Target, a PqqD family protein from Streptomyces: MPAEVHGRAVPRHGLEVRIRSSEGAILLARYDQAYELPEVAAFIWRRIDGTDRVEDIARAVAERYGIDAGTALTDTAEMLAWLLDEELIRLGD

Starting binder, a nanobody numbered sequentially along its chain: QLQLVESGGGLVQAGGSMRLSCAASRNLGTGPMGWHRQAPGKQRELVAKIKLGIKVYADSVKGRFTISRDNTKNTVYLQMNSLKVEDTAVYYCAAEDGETGEEYWGQGTQVTVSS

Computed backbone of the complex, before any changes:
Amino acid sequence: MPAEVHGRAVPRHGLEVRIRSSEGAILLARYDQAYELPEVAAFIWRRIDGTDRVEDIARAVAERYGIDAGTALTDTAEMLAWLLDEELIRLGD
Amino acid sequence: QLQLVESGGGLVQAGGSMRLSCAASRNLGTGPMGWHRQAPGKQRELVAKIKLGIKVYADSVKGRFTISRDNTKNTVYLQMNSLKVEDTAVYYCAAEDGETGEEYWGQGTQVTVSS
Repeated sequence: MPAEVHGRAVPRHGLEVRIRSSEGAILLARYDQAYELPEVAAFIWRRIDGTDRVEDIARAVAERYGIDAGTALTDTAEMLAWLLDEELIRLGD
Repeated sequence: QLQLVESGGGLVQAGGSMRLSCAASRNLGTGPMGWHRQAPGKQRELVAKIKLGIKVYADSVKGRFTISRDNTKNTVYLQMNSLKVEDTAVYYCAAEDGETGEEYWGQGTQVTVSS
């Protein structure tokens, strides 16, 4: 059951996550698993800095990809909920 | 209410390649799809999964196996290259409904890698 991710939450990178970034893609490792992030997920990942709220990150997504703000918020929250479920991020607010 | 239809599998020599396919009988939304395997005497383990375009691999198969998904066909594929005897297992397709979180499993297909 993924945790609820709301617009005011502040995501942070997970403590046990290793970043093996390469040009065009981000590779993450945690324990014995490797995660290959596509472009949009990588963009969101790079915006996770422990300061911006989910709604701020979503606003950046909307601007970057030219999509409606409501859609950007829904998609960003869904992506972040999955990352949270995989313990690749953590939330504080 | 949901069927996962696996295809592929069989016998292959070490160093060879094989492709597994799994088609879902309906759209699963944003739910993950992927593959697990169980070798004799071992616990079932994740091989690869894909959700929202993010691909997850067990370290033991990274660089040799590739997962991909065709959303227009509700199908997930596992391309297995550079196969080793230790890849011998029953491979199970797994999927999760994106709305309900309910998990579904295929019947499994045997992959046997001979030396």

The site combined a target strand (Gln33 to Leu37) and its flanking residues with a helical face bearing Glu78, Met79, Trp82 and Glu86. The starting nanobody met it mainly through CDR2, pairing backbone to backbone with the strand and resting side chains on the helix. All structures and outcomes here were computed, so experiments might show different effects on binding.

## Mutant 1

With phenylalanine in place of the binder's Lys51 and leucine in place of Val56, predicted affinity fell sharply. Both original residues had touched target Trp82. The bulkier pair may have crowded it, but no reliable complex emerged to show this.

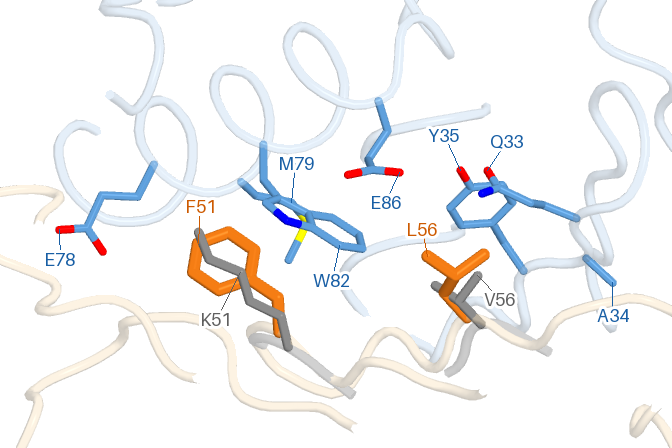
Phenylalanine in place of Lys51 and leucine in place of Val56 near target Tyr35 and Trp82, with old side chains gray, new ones orange and target residues blue. In every panel, a dashed line is a polar contact in that particular model; the text goes by what most predictions agree on, which may be fewer bonds.

## Mutant 2

Alanine in place of Leu52 and isoleucine in place of Val56 were predicted to be neutral. Ala52 kept target Trp82 but no longer reached Glu78 or Met79, while Ile56 touched only the strand. The binder's Lys49 also lost its salt bridge to target Glu86. The contacts did not explain why these losses were tolerated, and the starting sequence remained the working design.

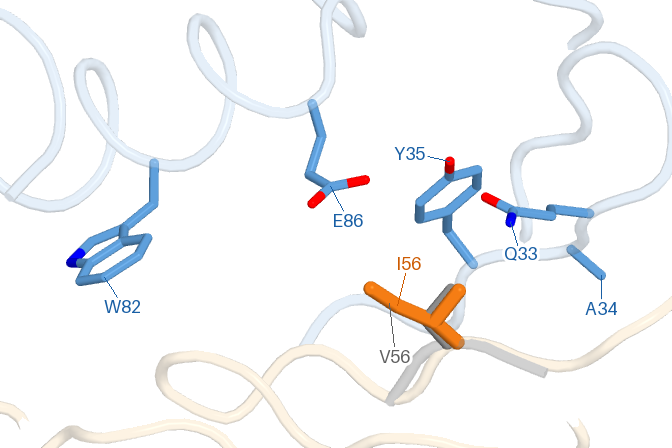
Isoleucine in place of Val56, near target Gln33, Tyr35 and Trp82.

## Mutant 3

Histidine in place of Thr30, asparagine in place of Leu52 and tryptophan in place of Val56 greatly underperformed in silico. The nanobody could not be placed with confidence. Tryptophan may have been too large for the space valine occupied among target Gln33, Tyr35 and Trp82.

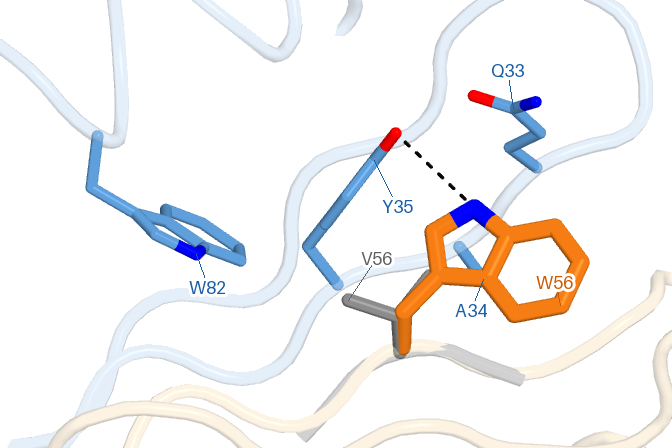
Tryptophan in place of Val56, near target Gln33, Tyr35 and Trp82.

## Mutant 4

Predicted affinity rose with arginine in place of Lys55 and valine in place of Ala58. Arg55 kept the backbone hydrogen bond to target Glu36 and added a salt bridge to it, and the binder's Lys62 gained one too. Position 58 still only grazed target Asp32, so charge pairing seemed the likelier cause. Both edits entered the working design.

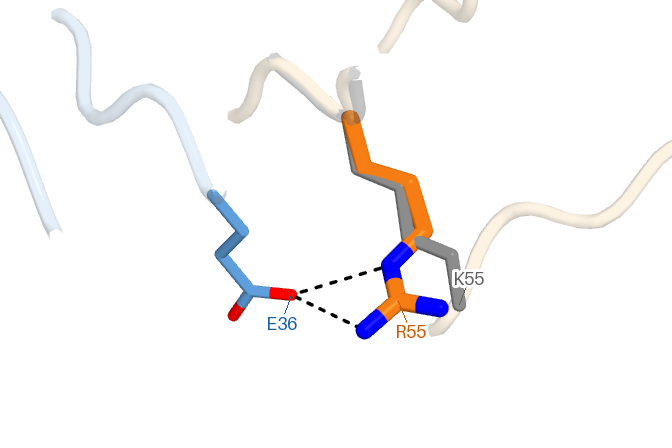
Arginine in place of Lys55, beside target Glu36.

## Mutant 5

Arginine in place of Lys51 and phenylalanine in place of Tyr57 left predicted affinity about level and were not kept. Arg51 still lay against target Trp82. Phe57 preserved the backbone bond to target Ala34 and the packing against Glu36, suggesting that the tyrosine hydroxyl was dispensable.

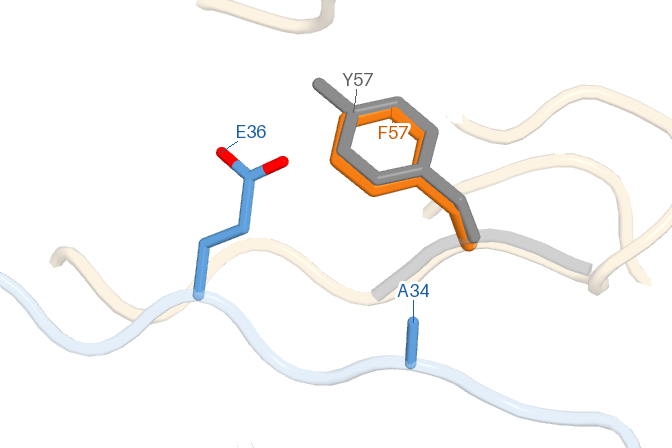
Phenylalanine in place of Tyr57, beside target Ala34 and Glu36.

## Mutant 6

The predicted effect of leucine in place of Tyr57 and lysine in place of Val58 was negative. Leu57 retained the strand contacts, and Lys58 formed a salt bridge with target Asp32. However, the binder's Lys62 lost its packing and salt bridge with target Glu36, which may have outweighed the gain.

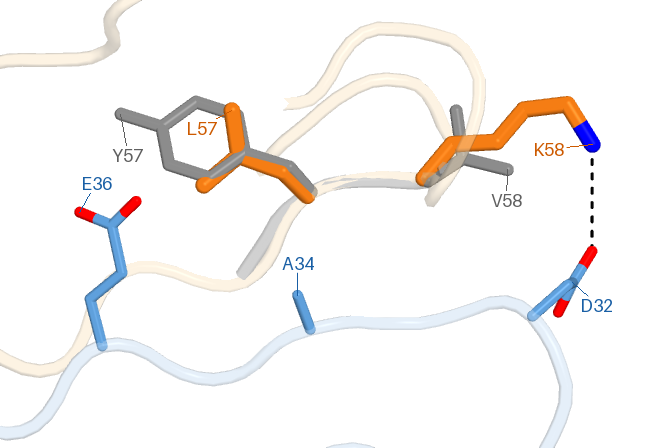
Leucine in place of Tyr57 and lysine in place of Val58, near target Asp32, Ala34 and Glu36.

## Mutant 7

Methionine in place of Leu52 and leucine in place of Ile54 were predicted to be deleterious. Ile54 had touched target Tyr35, Pro38, Ala41, Met79 and Trp82; leucine kept only Tyr35 and shifted to target Leu37 and Leu83. Its different branching probably fitted this hydrophobic patch less well. The loss came even though Met52 reached target Trp82 and the binder's Lys51 gained salt bridges to target Asp85 and Glu86.

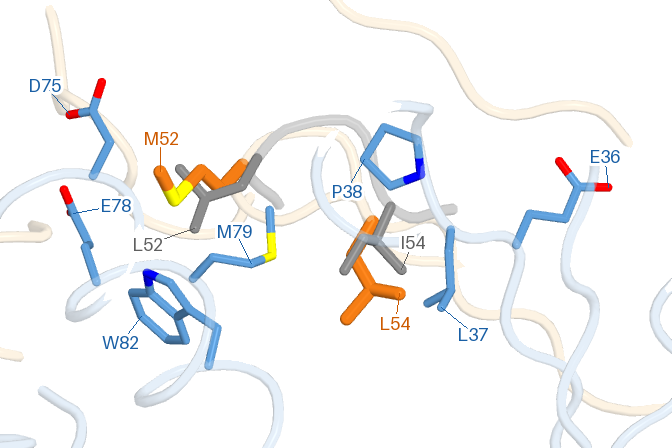
Methionine in place of Leu52 and leucine in place of Ile54, near target Leu37, Met79 and Trp82.

## Mutant 8

Tyrosine in place of Leu52, with arginine in place of Gly101, outperformed the working design in silico. The broad ring covered target Trp82 as well as Glu78 and Met79, while Arg101 gave CDR3 a contact with target Pro2. Either could have helped. Both were carried forward, although the binder's Thr30 lost its hydrogen bond to target Glu78.

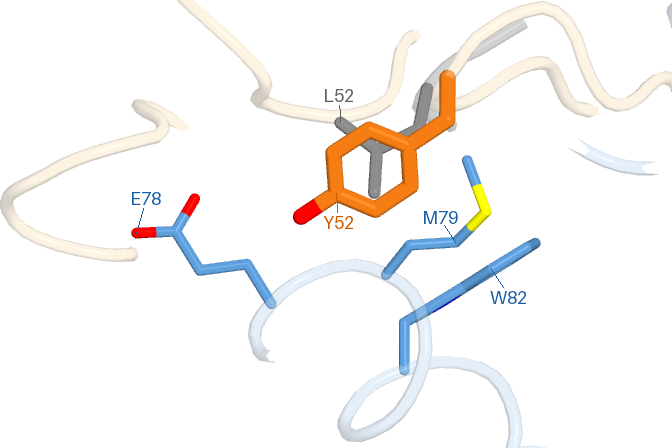
Tyrosine in place of Leu52, beside target Glu78, Met79 and Trp82.

## Mutant 9

Methionine in place of Ile54 and glycine in place of Arg101 had a strongly negative predicted effect. Position 54 exchanged target Tyr35, Pro38, Ala41 and Trp82 for Leu37 alone, and glycine gave up target Pro2. Flexible, unbranched methionine seemed a poor substitute for compact isoleucine, though both edits removed packing.

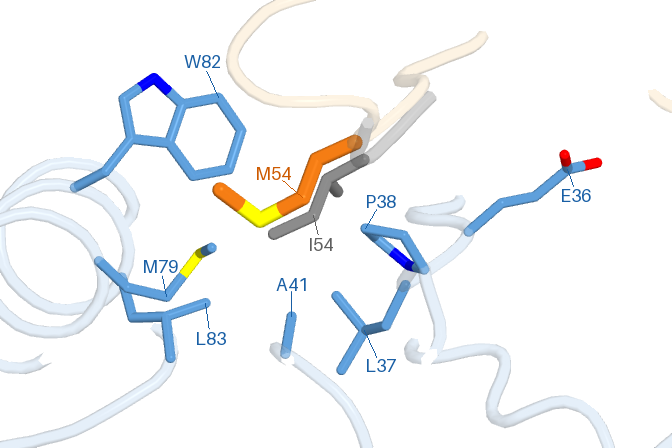
Methionine in place of Ile54, near target Leu37, Pro38, Ala41 and Trp82.

## Mutant 10

With valine in place of Tyr52 and tyrosine in place of Val58, predicted affinity fell steeply. Val52 held target Met79 but lost Glu78 and Trp82, and the binder's Ile54 lost target Tyr35. New packing, including Tyr58 against target Asp32, apparently could not compensate.

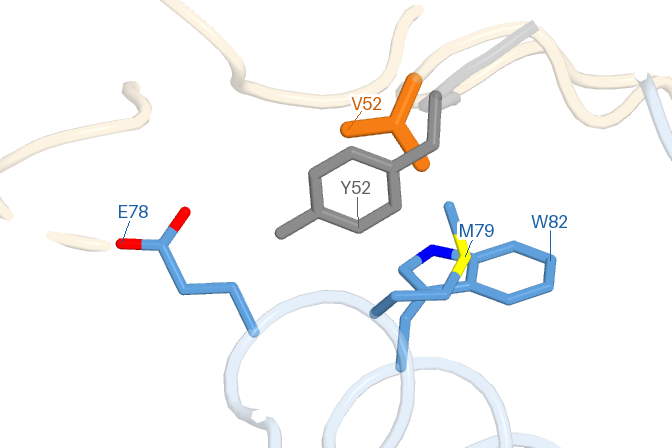
Valine in place of Tyr52, near target Glu78, Met79 and Trp82.

## Mutant 11

Arginine in place of Lys51, phenylalanine in place of Tyr57 and tyrosine in place of Arg101 were predicted to be beneficial. Positions 51 and 57 kept their contacts, while Tyr101 lay against target Met1 as well as Pro2. The first two edits had been neutral in mutant 5, which pointed to the new CDR3 ring, although the background differed. All three joined the working design.

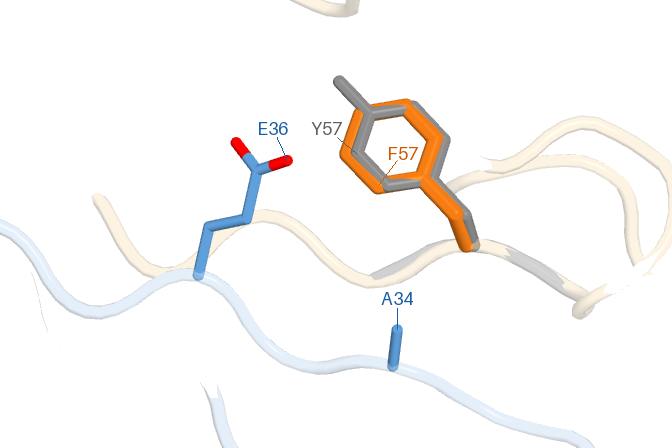
Phenylalanine in place of Tyr57, with target Ala34 and Glu36.

## Mutant 12

Aspartate in place of Lys49 and lysine in place of Arg51 underperformed by a wide margin in silico. Lys51 still touched target Trp82 and had been tolerated earlier, so the charge reversal was the likelier cause. It removed the salt bridge to target Glu86 and may have repelled that residue.

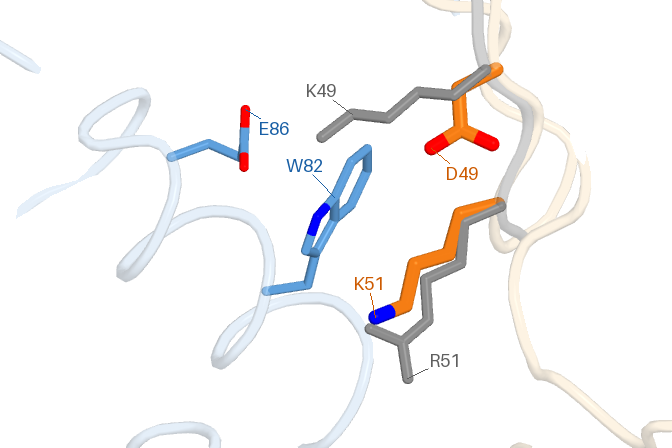
Aspartate in place of Lys49 and lysine in place of Arg51, near target Trp82 and Glu86.

## Mutant 13

Tyrosine in place of both Ile54 and Arg55 was predicted to be highly deleterious. No dependable binding geometry was found. Ile54 had nestled between the target's strand and helices, where a ring may not fit, and Tyr55 lacked the charge to pair with target Glu36.

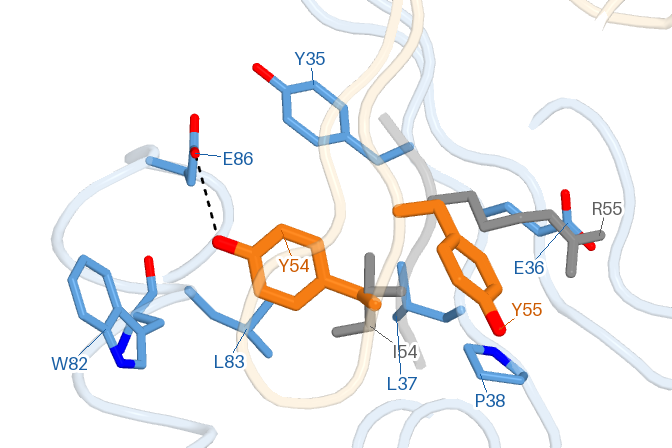
Tyrosines in place of Ile54 and Arg55, near target Tyr35, Glu36 and Trp82.

## Mutant 14

Threonine in place of Arg51 and tryptophan in place of Ile54 brought a large fall in predicted affinity. The complex was too uncertain for contacts to be read. Tryptophan plausibly overfilled the space around position 54, while short threonine may have missed target Trp82.

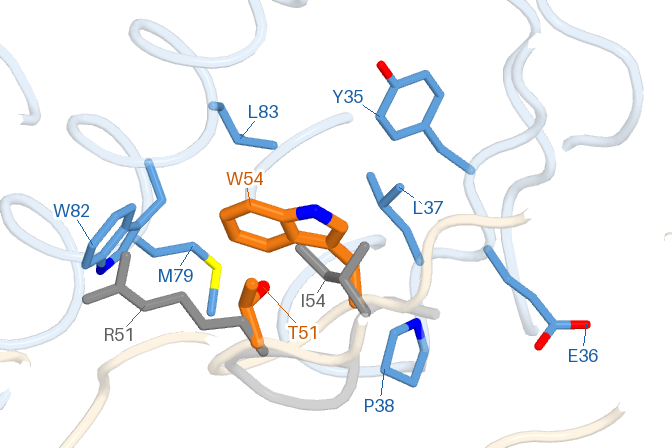
Threonine in place of Arg51 and tryptophan in place of Ile54, near target Tyr35, Met79 and Trp82.

## Mutant 15

For methionine in place of Phe57 and tyrosine in place of Val58, the predicted effect was negative. Met57 kept the backbone bond to target Ala34 but lost the packing against Glu36. Tyr58 gained a hydrogen bond to target Gln33, perhaps worth less than the ring lost at 57.

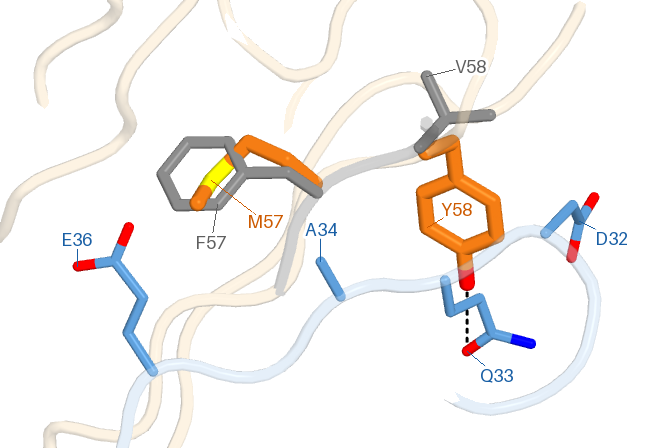
Methionine in place of Phe57 and tyrosine in place of Val58, near target Gln33, Ala34 and Glu36.

## Mutant 16

Phenylalanine in place of Tyr52, lysine in place of Arg55 and asparagine in place of Val56 roughly matched the working design in silico and were not adopted. Phe52 preserved the helix contacts, while Lys55 lost the salt bridge to target Glu36. New hydrogen bonds may have offset this: Asn56 reached target Gln33 and the Ala34 backbone, and the binder's Thr30 regained target Glu78.

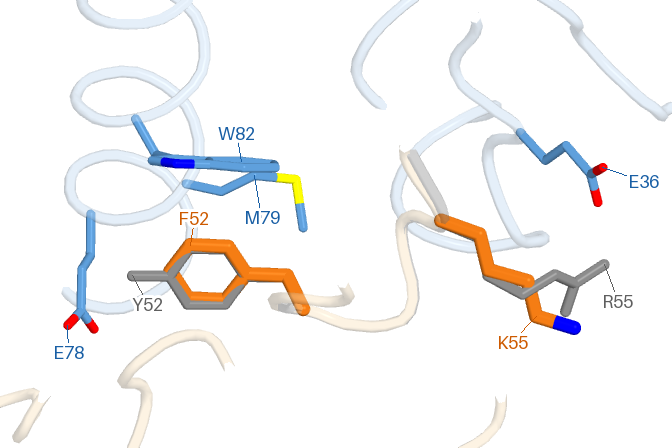
Phenylalanine in place of Tyr52 and lysine in place of Arg55, near target Glu36, Glu78, Met79 and Trp82.

## Mutant 17

With leucine in place of Tyr52, glutamine in place of Val56 and tyrosine in place of Phe57, predicted affinity fell. Positions 52 and 57 kept their partners, and Gln56 added hydrogen bonds to target Gln33, Tyr35 and Glu86. The contacts did not explain the decline, though a smaller surface at 52 or the cost of burying an amide might.

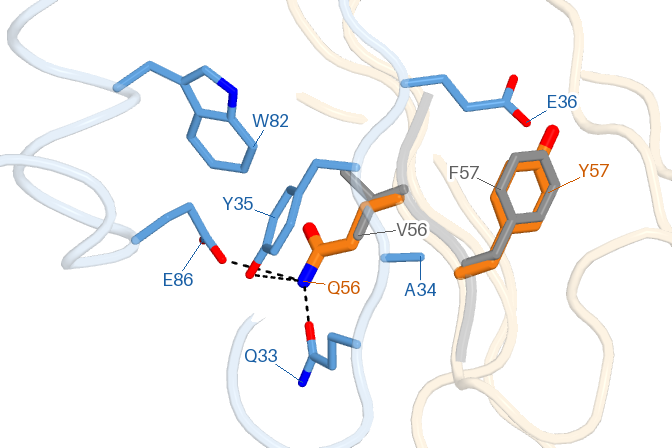
Glutamine in place of Val56 and tyrosine in place of Phe57, near target Gln33, Tyr35, Glu36 and Glu86.

## What the predictions favored

Mutant 11 was the best overall and far outperformed the start in silico, carrying Arg51, Tyr52, Arg55, Phe57, Val58 and Tyr101.

Final sequence: QLQLVESGGGLVQAGGSMRLSCAASRNLGTGPMGWHRQAPGKQRELVAKIRYGIRVFVDSVKGRFTISRDNTKNTVYLQMNSLKVEDTAVYYCAAEDGETYEEYWGQGTQVTVSS

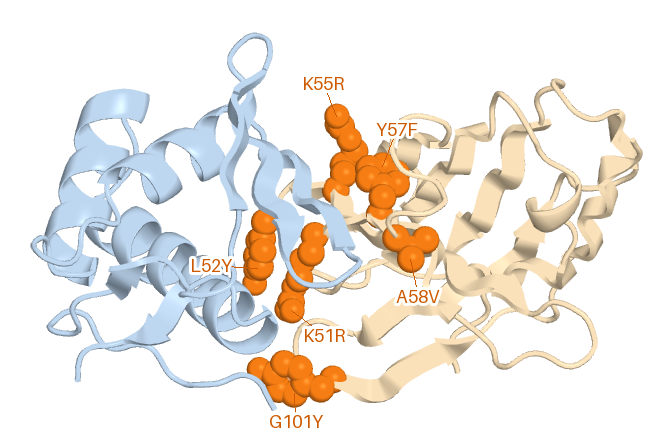
The final complex, with the target pale blue, the binder pale orange and side chains that differ from the start as orange spheres.

The predictions favored a binder whose positions 55, 57 and 59 made backbone bonds along the target strand and adjoining loop, with isoleucine at 54 filling the hydrophobic patch. Aromatic rings suited position 52 on the target helix, 57 against target Glu36 and 101 at the target's N-terminus. Lysine at 49 complemented target Glu86, either lysine or arginine served at 51 and 55, and position 56 accepted valine, isoleucine or asparagine.

They disfavored every tested replacement of Ile54, an acid at 49, valine at 52, leucine, glutamine or tryptophan at 56, and loss of the ring at 57 alongside a larger residue at 58. These edits all came with others, so their individual roles remained inferences. Extra hydrogen bonds or salt bridges did not reliably raise predicted affinity, especially when existing packing was lost.